# Fitting a nanobody to an ArsR family regulator

A phenylalanine sits at the end of a helix in the target, an ArsR family transcriptional regulator from Actinoplanes xinjiangensis, flanked by a proline and a glycine. This corner and a nearby helix bearing several arginines form the site for a 113-residue nanobody. All structures and outcomes here are computed, and none has been confirmed by experiment.

Target sequence: MPELDTAFAALGDPVRRALVTRLSRGDATVGELAEPFGLTQQAISHHIGVLRRSGLIEQRREGTRRPCRLRVDRLSQLGTWIDEQRQAWDDRLDTLDRHLTDGETPR

Starting nanobody: QVQLQESGGGLVQAGGSLRLSCAASGNSFDIDTIGWYRQAPGKEREFVAAIILGDYTNYADSVKGRFTISRDNAKNTVYLQMNSLKPEDTAVYYCASIVSDYWGQGTQVTVSS

Folding the sequences together gives this model.
């Protein structure tokens, strides 16, 4: 759970959320990301650094390029944690509801 | 299928104003993150302005204070208000989804001196 804090914090910024959305459609270098966002390569590199330290993206050398790639497994972990909290709450309400509707069942 | 369509271009004298529109067609197109770009003859396409997730805006230095990007969710449309136009603003203007590969066809803006 400690690593969830850094991932959620990284997604608190709208530019970083848009970068994640862009990378969900395909890999891109810092240079390829900078122009469409109207940001310098230095600014994009900073955002990419935050995303990389949070585990949401990775970079690796591919020839002369260093594309950024979304860690879909890491993003899925965030979604799973959210779904688990919602499901646990729904399950408790369902159990309570069954007990309330079945409270007079003969033994 | 989602498509983007620019409109509002035209001929205007220096110092004038135009408002460009970027309308999305399709049932589920998300106009939250839209950029405007321009390309003058013989030059590379350049960034003009962006609206990111419907709220955060960013502008090229050359247009700051003169251009304003905004969104009307009810009309599924992004606008670029261009004031104090200069001859160097003459270009074909394109809107595009920053986070996807959907581009408009472009609209010509010509600013006469």
């Amino acid at each position: 759970m400690p690593e969830l804090d850094t991932a959620f914090a990284a997604l608190g910024d709208p530019v970083r959320r848009a970068l994640v959305t862009r990378l969900s459609r395909g890999d891109a270098t810092v240079g390829e990301l900078a122009e469409p966002f109207g940001l310098t390569q230095q600014a994009i590199s900073h955002h990419i650094g935050v995303l990389r330290r949070s585990g949401l993206i990775e970079q690796r050398r591919e020839g002369t390029r260093r594309p950024c790639r979304l860690r879909v497994d890491r993003l899925s972990q965030l979604g799973t944690w959210i779904d688990e909290q919602r499901q646990a709450w729904d399950d408790r309400l369902d159990t309570l509801d069954r007990h309330l509707t079945d409270g007079e069942t003969p033994r | 299928q989602v498509q983007l369509q620019e409109s509002g271009g035209g001929l205007v004298q220096a110092g004038g104003s135009l408002r460009l529109s970027c309308a999305a067609s399709g049932n589920s197109f998300d106009i939250d993150t839209i950029g405007w770009y321009r390309q003058a003859p013989g030059k590379e396409r350049e960034f003009v302005a962006a609206i990111i997730l419907g709220d955060y805006t960013n502008y090229a230095d050359s247009v700051k204070g003169r251009f304003t990007i905004s969104r009307d969710n009810a009309k599924n449309t992004v606008y670029l208000q261009m004031n104090s136009l200069k001859p160097e603003d003459t270009a074909v203007y394109y809107c595009a989804s920053i986070v996807s590969d959907y581009w408009g066809q472009g609209t010509q803006v010509t600013v006469s001196s």

Numbering runs sequentially along each chain, without an antibody numbering scheme. The nanobody's framework residues Tyr37 and Phe47 meet the target's corner at Pro36, Phe37 and Gly38, while its CDR2 and CDR3 loops reach both that corner and the helix carrying Pro14 through Arg25. Every change is made to the nanobody and judged against the incumbent, the best design so far.

## 1. Val99 to Gln

In the Gln99 variant, the predicted bond with the target is far weaker than in the incumbent. Val99, in CDR3, rests against the target's Ala18, Thr21 and Arg22, and its backbone hydrogen-bonds to Arg25. With glutamine there is no reliable pose to inspect, but a longer, polar side chain may fit poorly so close to the helix. Valine stays.

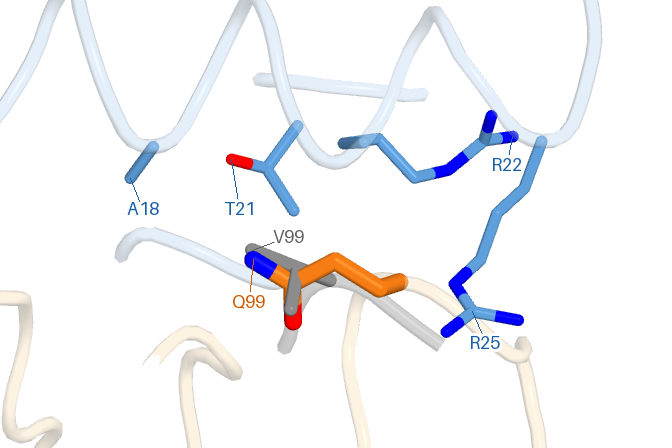
Val99 to Gln beside Ala18, Thr21, Arg22 and Arg25, with the old side chain in gray, the new one in orange and target residues in blue. Throughout, dashed lines are the polar contacts of just the one model drawn; the text counts only contacts that most of the models share.

## 2. Asp32 to Leu

With Leu32, the binder is predicted to bind about as before. Neither residue at this CDR1 position keeps a steady hold on the target. Elsewhere, the binder's Asp30 gains a salt bridge to the target's Arg25, while Val99 slips off the target's Ala18. The incumbent stands.

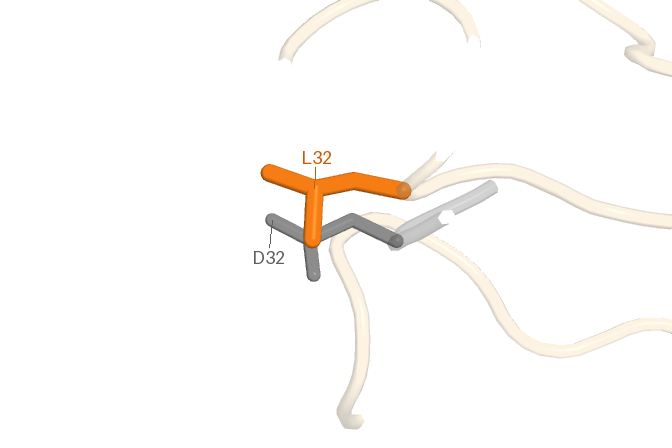
Asp32 to Leu, with no target residue near enough to draw.

## 3. Thr33 to Val and Ser100 to Gln

This pair makes a weaker predicted binder than the incumbent. Thr33 in CDR1 only grazes the target's Ala18, and Ser100 in CDR3 just brushes its Arg25. The variant has no dependable pose, and such light contacts do not reveal which change is responsible. Both are dropped.

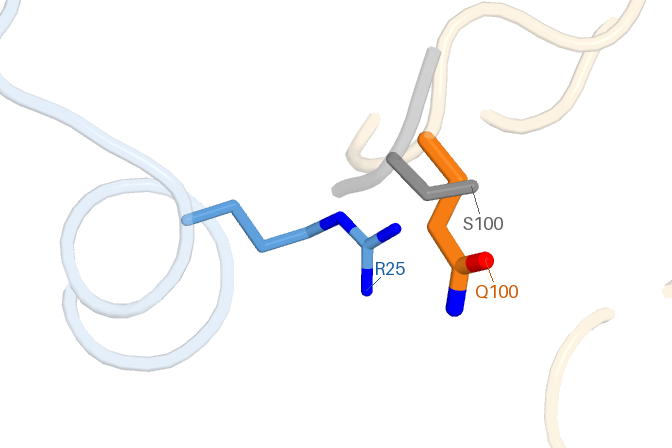
Ser100 to Gln beside the target's Arg25.

## 4. Leu53 to Trp and Asn58 to Tyr

According to the prediction, this variant binds far worse than the incumbent. In CDR2, Leu53 lies against the target's Pro14 and Arg17, and Asn58 hydrogen-bonds to the target's backbone at Phe37 and Gly38. No convincing pose emerges with the two aromatics. Either could crowd the interface, and tyrosine also removes the amide that makes those bonds. Neither is kept.

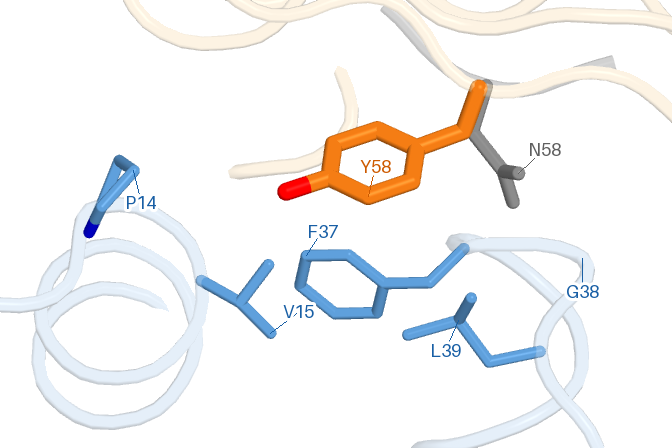
Asn58 to Tyr near the target's Val15, Phe37, Gly38 and Leu39.

## 5. Ile98 to Thr

Introducing Thr98 severely impairs predicted binding. Ile98, in CDR3, presses against the target's Pro36 and Phe37, a hydrocarbon side chain meeting two nonpolar rings. Threonine keeps the branched shape but is shorter and carries a hydroxyl. The pose becomes uncertain, plausibly because this patch needs fuller hydrophobic cover. Isoleucine remains.

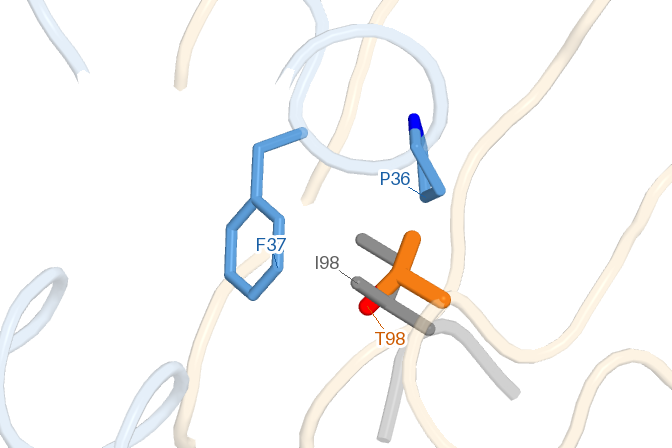
Ile98 to Thr beside the target's Pro36 and Phe37.

## 6. Leu53 to Met and Val99 to Asn

For this variant, predicted affinity holds roughly steady. Met53 keeps leucine's contacts with the target's Pro14 and Arg17 and adds Ala18. Asn99 gives up Ala18 but retains Thr21, Arg22 and the backbone hydrogen bond to Arg25.

The two changes may offset each other. Still, a compact polar residue is tolerated at 99 in this pairing, which suggests that glutamine's difficulty is more about length than polarity. The incumbent is unchanged.

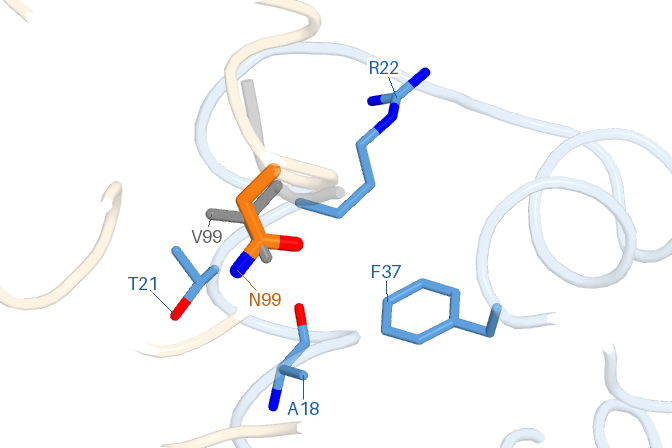
Val99 to Asn near the target's Ala18, Thr21, Arg22 and Phe37.

## 7. Ile98 to Ser

With Ser98, the modelled bond with the target is far weaker than the incumbent's. Serine offers even less than threonine to cover the target's Pro36 and Phe37, and again no trustworthy pose results. Two separate substitutions now point to a need for nonpolar bulk here, and Ile98 stays.

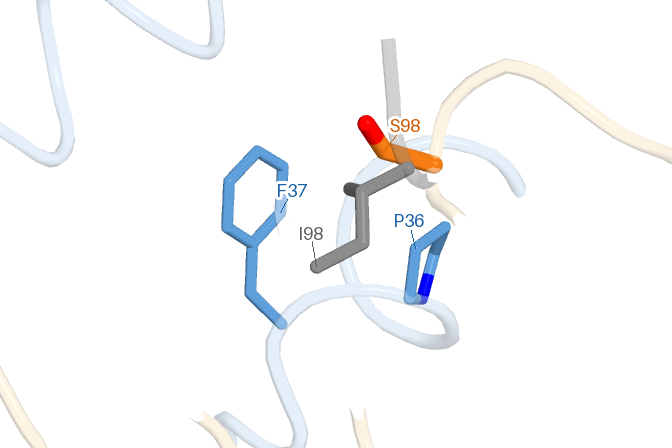
Ile98 to Ser next to the target's Pro36 and Phe37.

## 8. Thr33 to Val and Ile52 to Thr

Carrying Val33 and Thr52, the binder is expected to bind much less readily. Ile52, in CDR2, spans the target's Val15 and Phe37, linking the helix to the corner. The variant has no settled pose. A smaller, more polar residue could weaken that link, but Val33 also appears in design 3, so it may share the blame. Both changes are discarded.

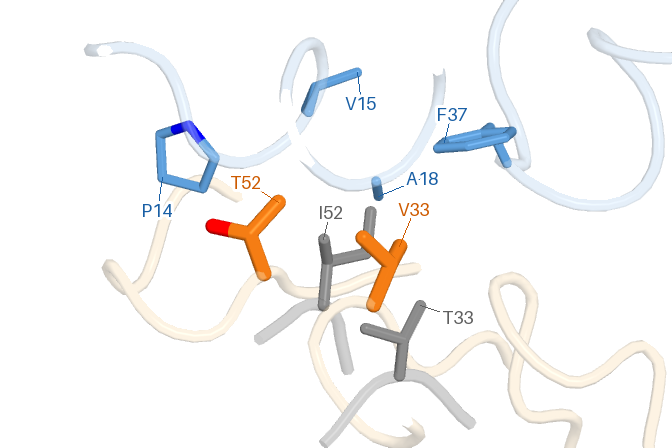
Ile52 to Thr and Thr33 to Val near the target's Pro14, Val15, Ala18 and Phe37.

## 9. Leu53 to Phe and Ile98 to Phe

The double phenylalanine variant is a far weaker predicted binder than the incumbent. Rings replace the aliphatic side chains touching the target's Pro14 and Arg17 at one position and Pro36 and Phe37 at the other, and the complex cannot be placed with confidence. Both positions stay hydrophobic, so shape is a likely problem, though we cannot say at which. Neither change survives.

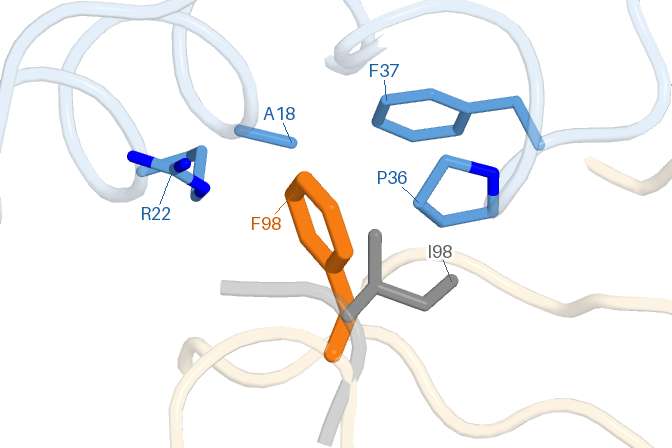
Ile98 to Phe among the target's Ala18, Arg22, Pro36 and Phe37.

## 10. Asn58 to Phe

The prediction has the Phe58 variant binding far worse than the incumbent, with no reliable pose. This time position 58 changes alone. A phenyl ring cannot replace asparagine's hydrogen bonds to the target's backbone at Phe37 and Gly38, and it needs more room. The same reasoning could apply to tyrosine in design 4. Asn58 is retained.

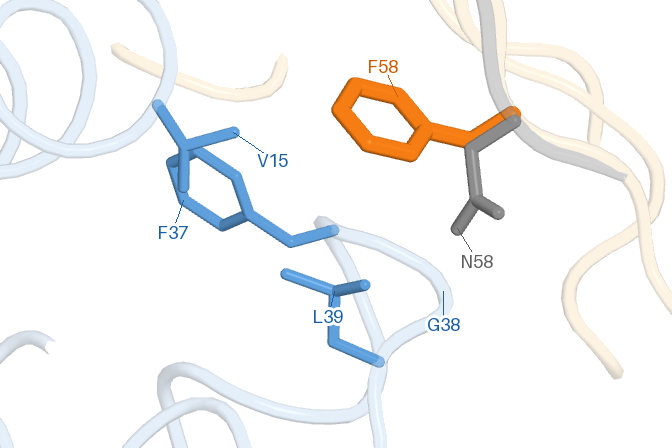
Asn58 to Phe, laid onto the earlier design's pose, near the target's Val15, Phe37, Gly38 and Leu39.

## 11. Val99 to Tyr

Placing tyrosine at 99 sharply impairs computed binding. Valine's seat against the target's Ala18, Thr21 and Arg22 gives way to an uncertain pose. Limited space would explain all three substitutions here: glutamine and tyrosine fare badly, while the shorter asparagine is tolerated alongside Met53. Valine stays again.

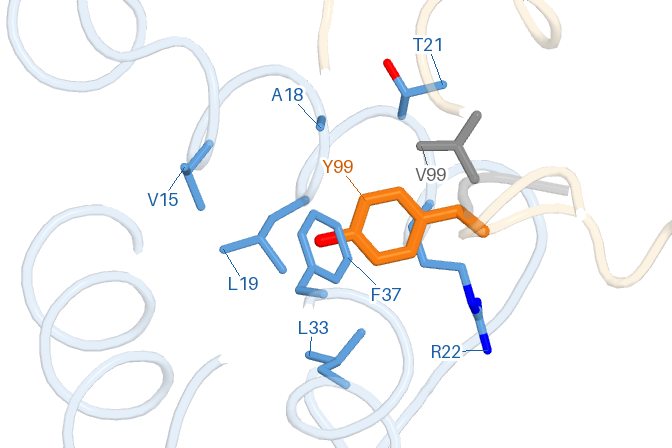
Val99 to Tyr, laid onto the earlier design's pose, with target residues including Ala18, Thr21, Arg22 and Phe37.

## 12. Asp55 to Glu and Tyr56 to Phe

For this CDR2 pair, predicted affinity improves. Tyr56 touches only the target's Val15, whereas Phe56, lacking the hydroxyl, contacts both Pro14 and Val15. Position 55 has no steady target contact before or after. The binder's Asp30 also picks up a salt bridge to the target's Arg25.

Extra nonpolar packing could help, but the changes arrive together and neither can claim the gain. Both enter the new incumbent.

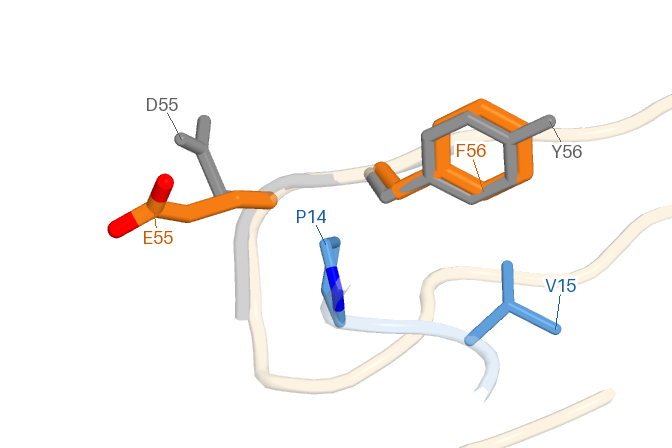
Tyr56 to Phe and Asp55 to Glu near the target's Pro14 and Val15.

## 13. Asp32 to Asn and Phe56 to Tyr

In this variant, the predicted bond is about as strong as in the incumbent. Position 32 still makes no lasting contact. Restoring Tyr56 loses the target's Pro14 and keeps Val15, at no evident cost. Unless Asn32 compensates, that casts doubt on phenylalanine as the sole source of the previous gain. The incumbent keeps Asp32 and Phe56.

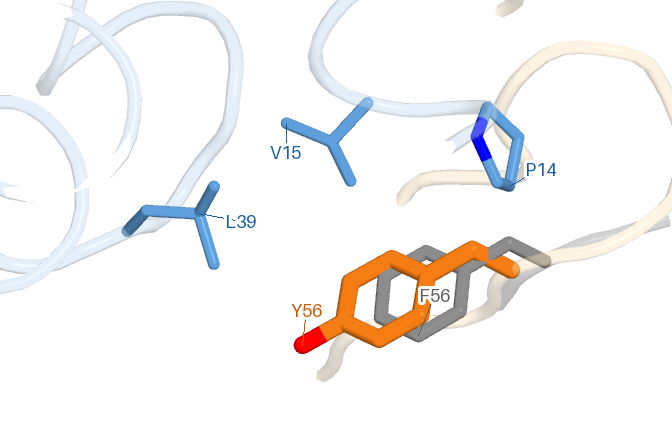
Phe56 to Tyr near the target's Pro14, Val15 and Leu39.

## 14. Asp30 to Thr and Ile52 to Val

With Thr30 and Val52, the binder is modelled to bind much less readily, and its pose is unresolved. Threonine lacks the charge for Asp30's salt bridge to the target's Arg25, while valine has one carbon fewer to span the target's Val15 and Phe37. Both designs that shorten Ile52 fare badly, although each carries a second change. This pair is dropped.

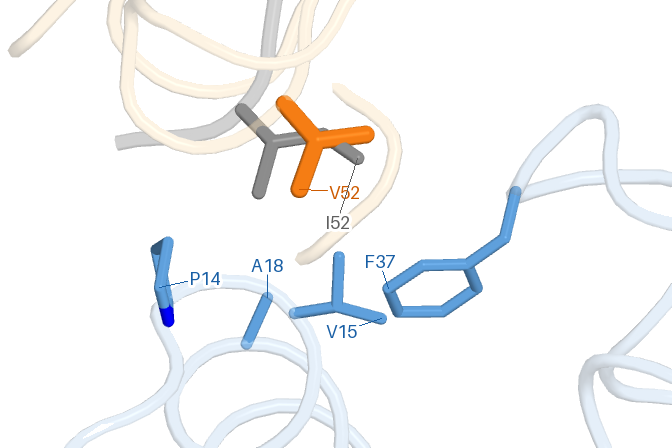
Ile52 to Val near the target's Pro14, Val15, Ala18 and Phe37.

## 15. Leu53 to Asp

The Asp53 variant is a stronger predicted binder than the incumbent. Aspartate keeps leucine's contacts with the target's Pro14 and Arg17 and adds a salt bridge to that arginine. Nearby, the binder's Glu55 settles against the target's Pro14.

Methionine, tryptophan and phenylalanine, all tried here in pairs, offer no negative charge. A carboxylate appears to make better use of the neighbouring arginine, and Asp53 joins the incumbent.

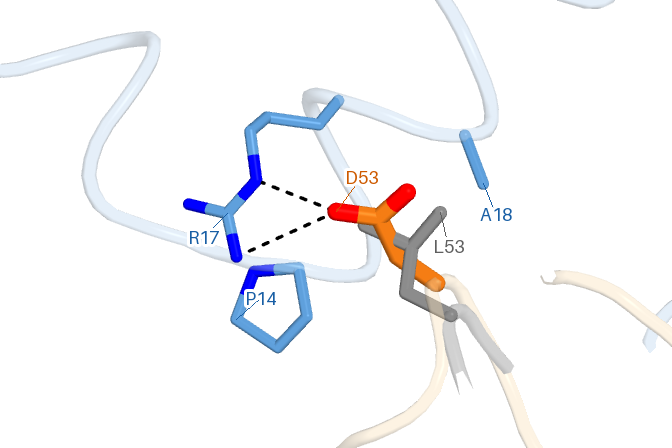
Leu53 to Asp beside the target's Pro14, Arg17 and Ala18.

## 16. Asp32 to Leu

According to the prediction, Leu32 binds much like the current incumbent. As in design 2, neither side chain engages the target steadily, so trading charge for hydrophobicity here seems to matter little. Asp32 remains.

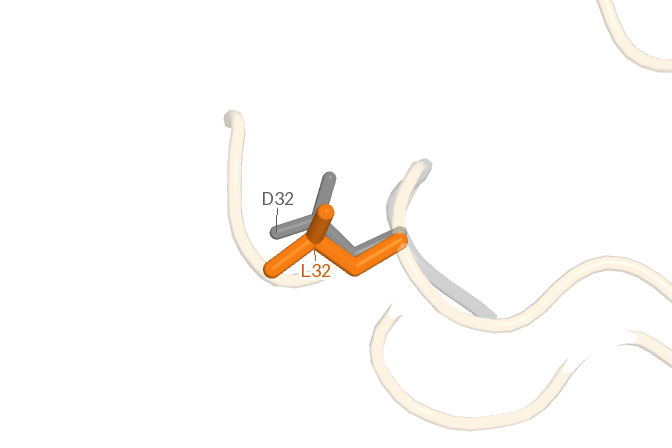
Asp32 to Leu, with no target residue close enough to be shown.

## 17. Ser100 to Glu

Introducing Glu100 impairs predicted binding. Where serine scarcely reaches the target's Arg25, glutamate lies against it and forms a salt bridge, so the contacts alone do not explain the decline. The binder's Asp30 already pairs with that arginine, and a second acid may add little. Glutamine also features in a weaker design, hinting that longer side chains are unwelcome here. Ser100 stays.

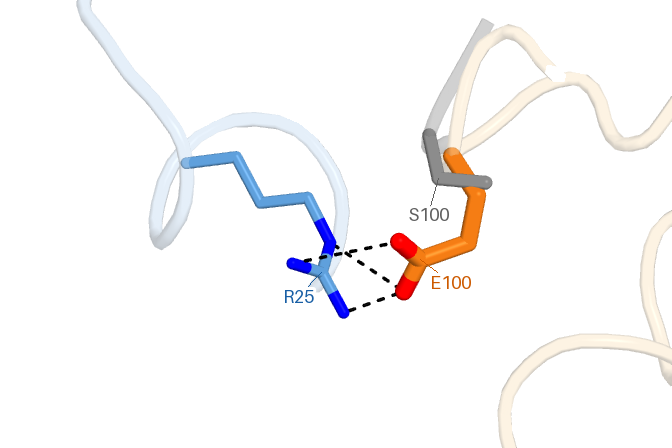
Ser100 to Glu beside the target's Arg25.

## 18. Thr57 to Leu

For the Leu57 variant, computed affinity improves. Neither threonine nor leucine at this CDR2 position makes steady contact with the target, leaving the gain without a direct explanation. An effect on the loop between the binder's Phe56 and Asn58 is possible, but speculative. Leu57 is carried forward.

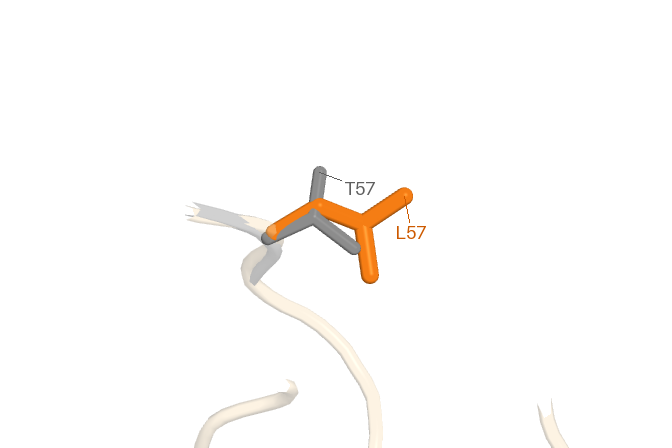
Thr57 to Leu, with no target residue within drawing range.

## 19. Asp30 to Tyr and Phe56 to Ile

In this variant, the predicted bond is weaker than in the incumbent. Tyr30 trades the salt bridge to the target's Arg25 for a hydrogen bond, and lies against both Arg25 and Thr21. Ile56 loses the ring's contacts with the target's Pro14 and Val15.

The effects spread. The binder's Leu57 now touches the target's Phe37 and Leu39, and Ser100 leans on Arg25. However, Glu55 loses Pro14 and a salt bridge it makes to Arg17 in the incumbent, and Asn58 loses its hydrogen bond to the backbone of Phe37. The losses apparently outweigh the gains, though neither change is isolated. Both are set aside.

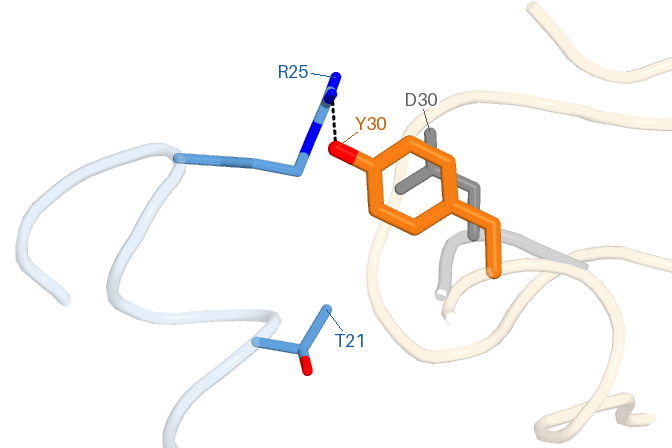
Asp30 to Tyr beside the target's Thr21 and Arg25.

## The final design

Design 18 is the overall best, with four changes from the start, all in CDR2: Leu53 to Asp, Asp55 to Glu, Tyr56 to Phe and Thr57 to Leu. It is predicted to bind far better than the starting nanobody, and its modelled interface is moderately confident.

Final nanobody: QVQLQESGGGLVQAGGSLRLSCAASGNSFDIDTIGWYRQAPGKEREFVAAIIDGEFLNYADSVKGRFTISRDNAKNTVYLQMNSLKPEDTAVYYCASIVSDYWGQGTQVTVSS

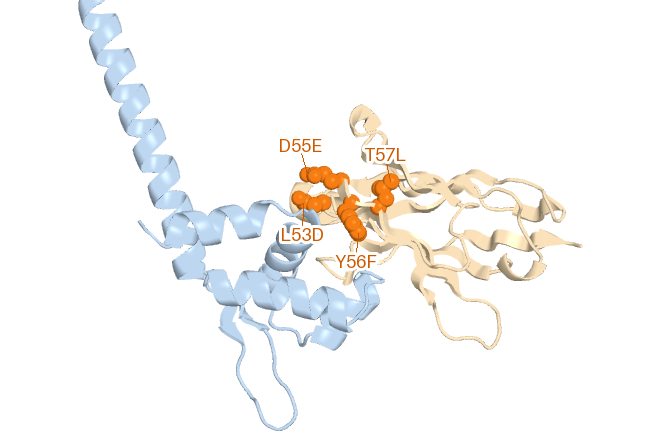
The whole final complex, with the target in pale blue, the binder in pale orange and side chains that differ from the start as orange spheres.

## What this target wants

The predictions favor close-fitting nonpolar cover around the target's Phe37. The binder's Ile98 covers it along with Pro36, and Ile52 links it to Val15, though the evidence at 52 comes only from paired changes. Asn58 supplies hydrogen bonds to the corner's backbone. Framework residues Tyr37 and Phe47 also hold this corner but are never varied.

Along the target's helix, the predictions favor a compact residue at binder position 99 and an aromatic at 56, with little to separate phenylalanine from tyrosine. Acids meet the arginines: the binder's Asp53 and Glu55 pair with Arg17, and Asp30 with Arg25. Of these, only Asp53 is shown to help on its own. Leucine is favored at 57 for reasons that remain unclear, while position 32 seems indifferent.

The predictions argue against small polar residues at 98, long or bulky ones at 99, aromatics at 58 and probably any shortening of Ile52. They also discourage glutamate at 100, where even a new salt bridge comes with weaker predicted binding.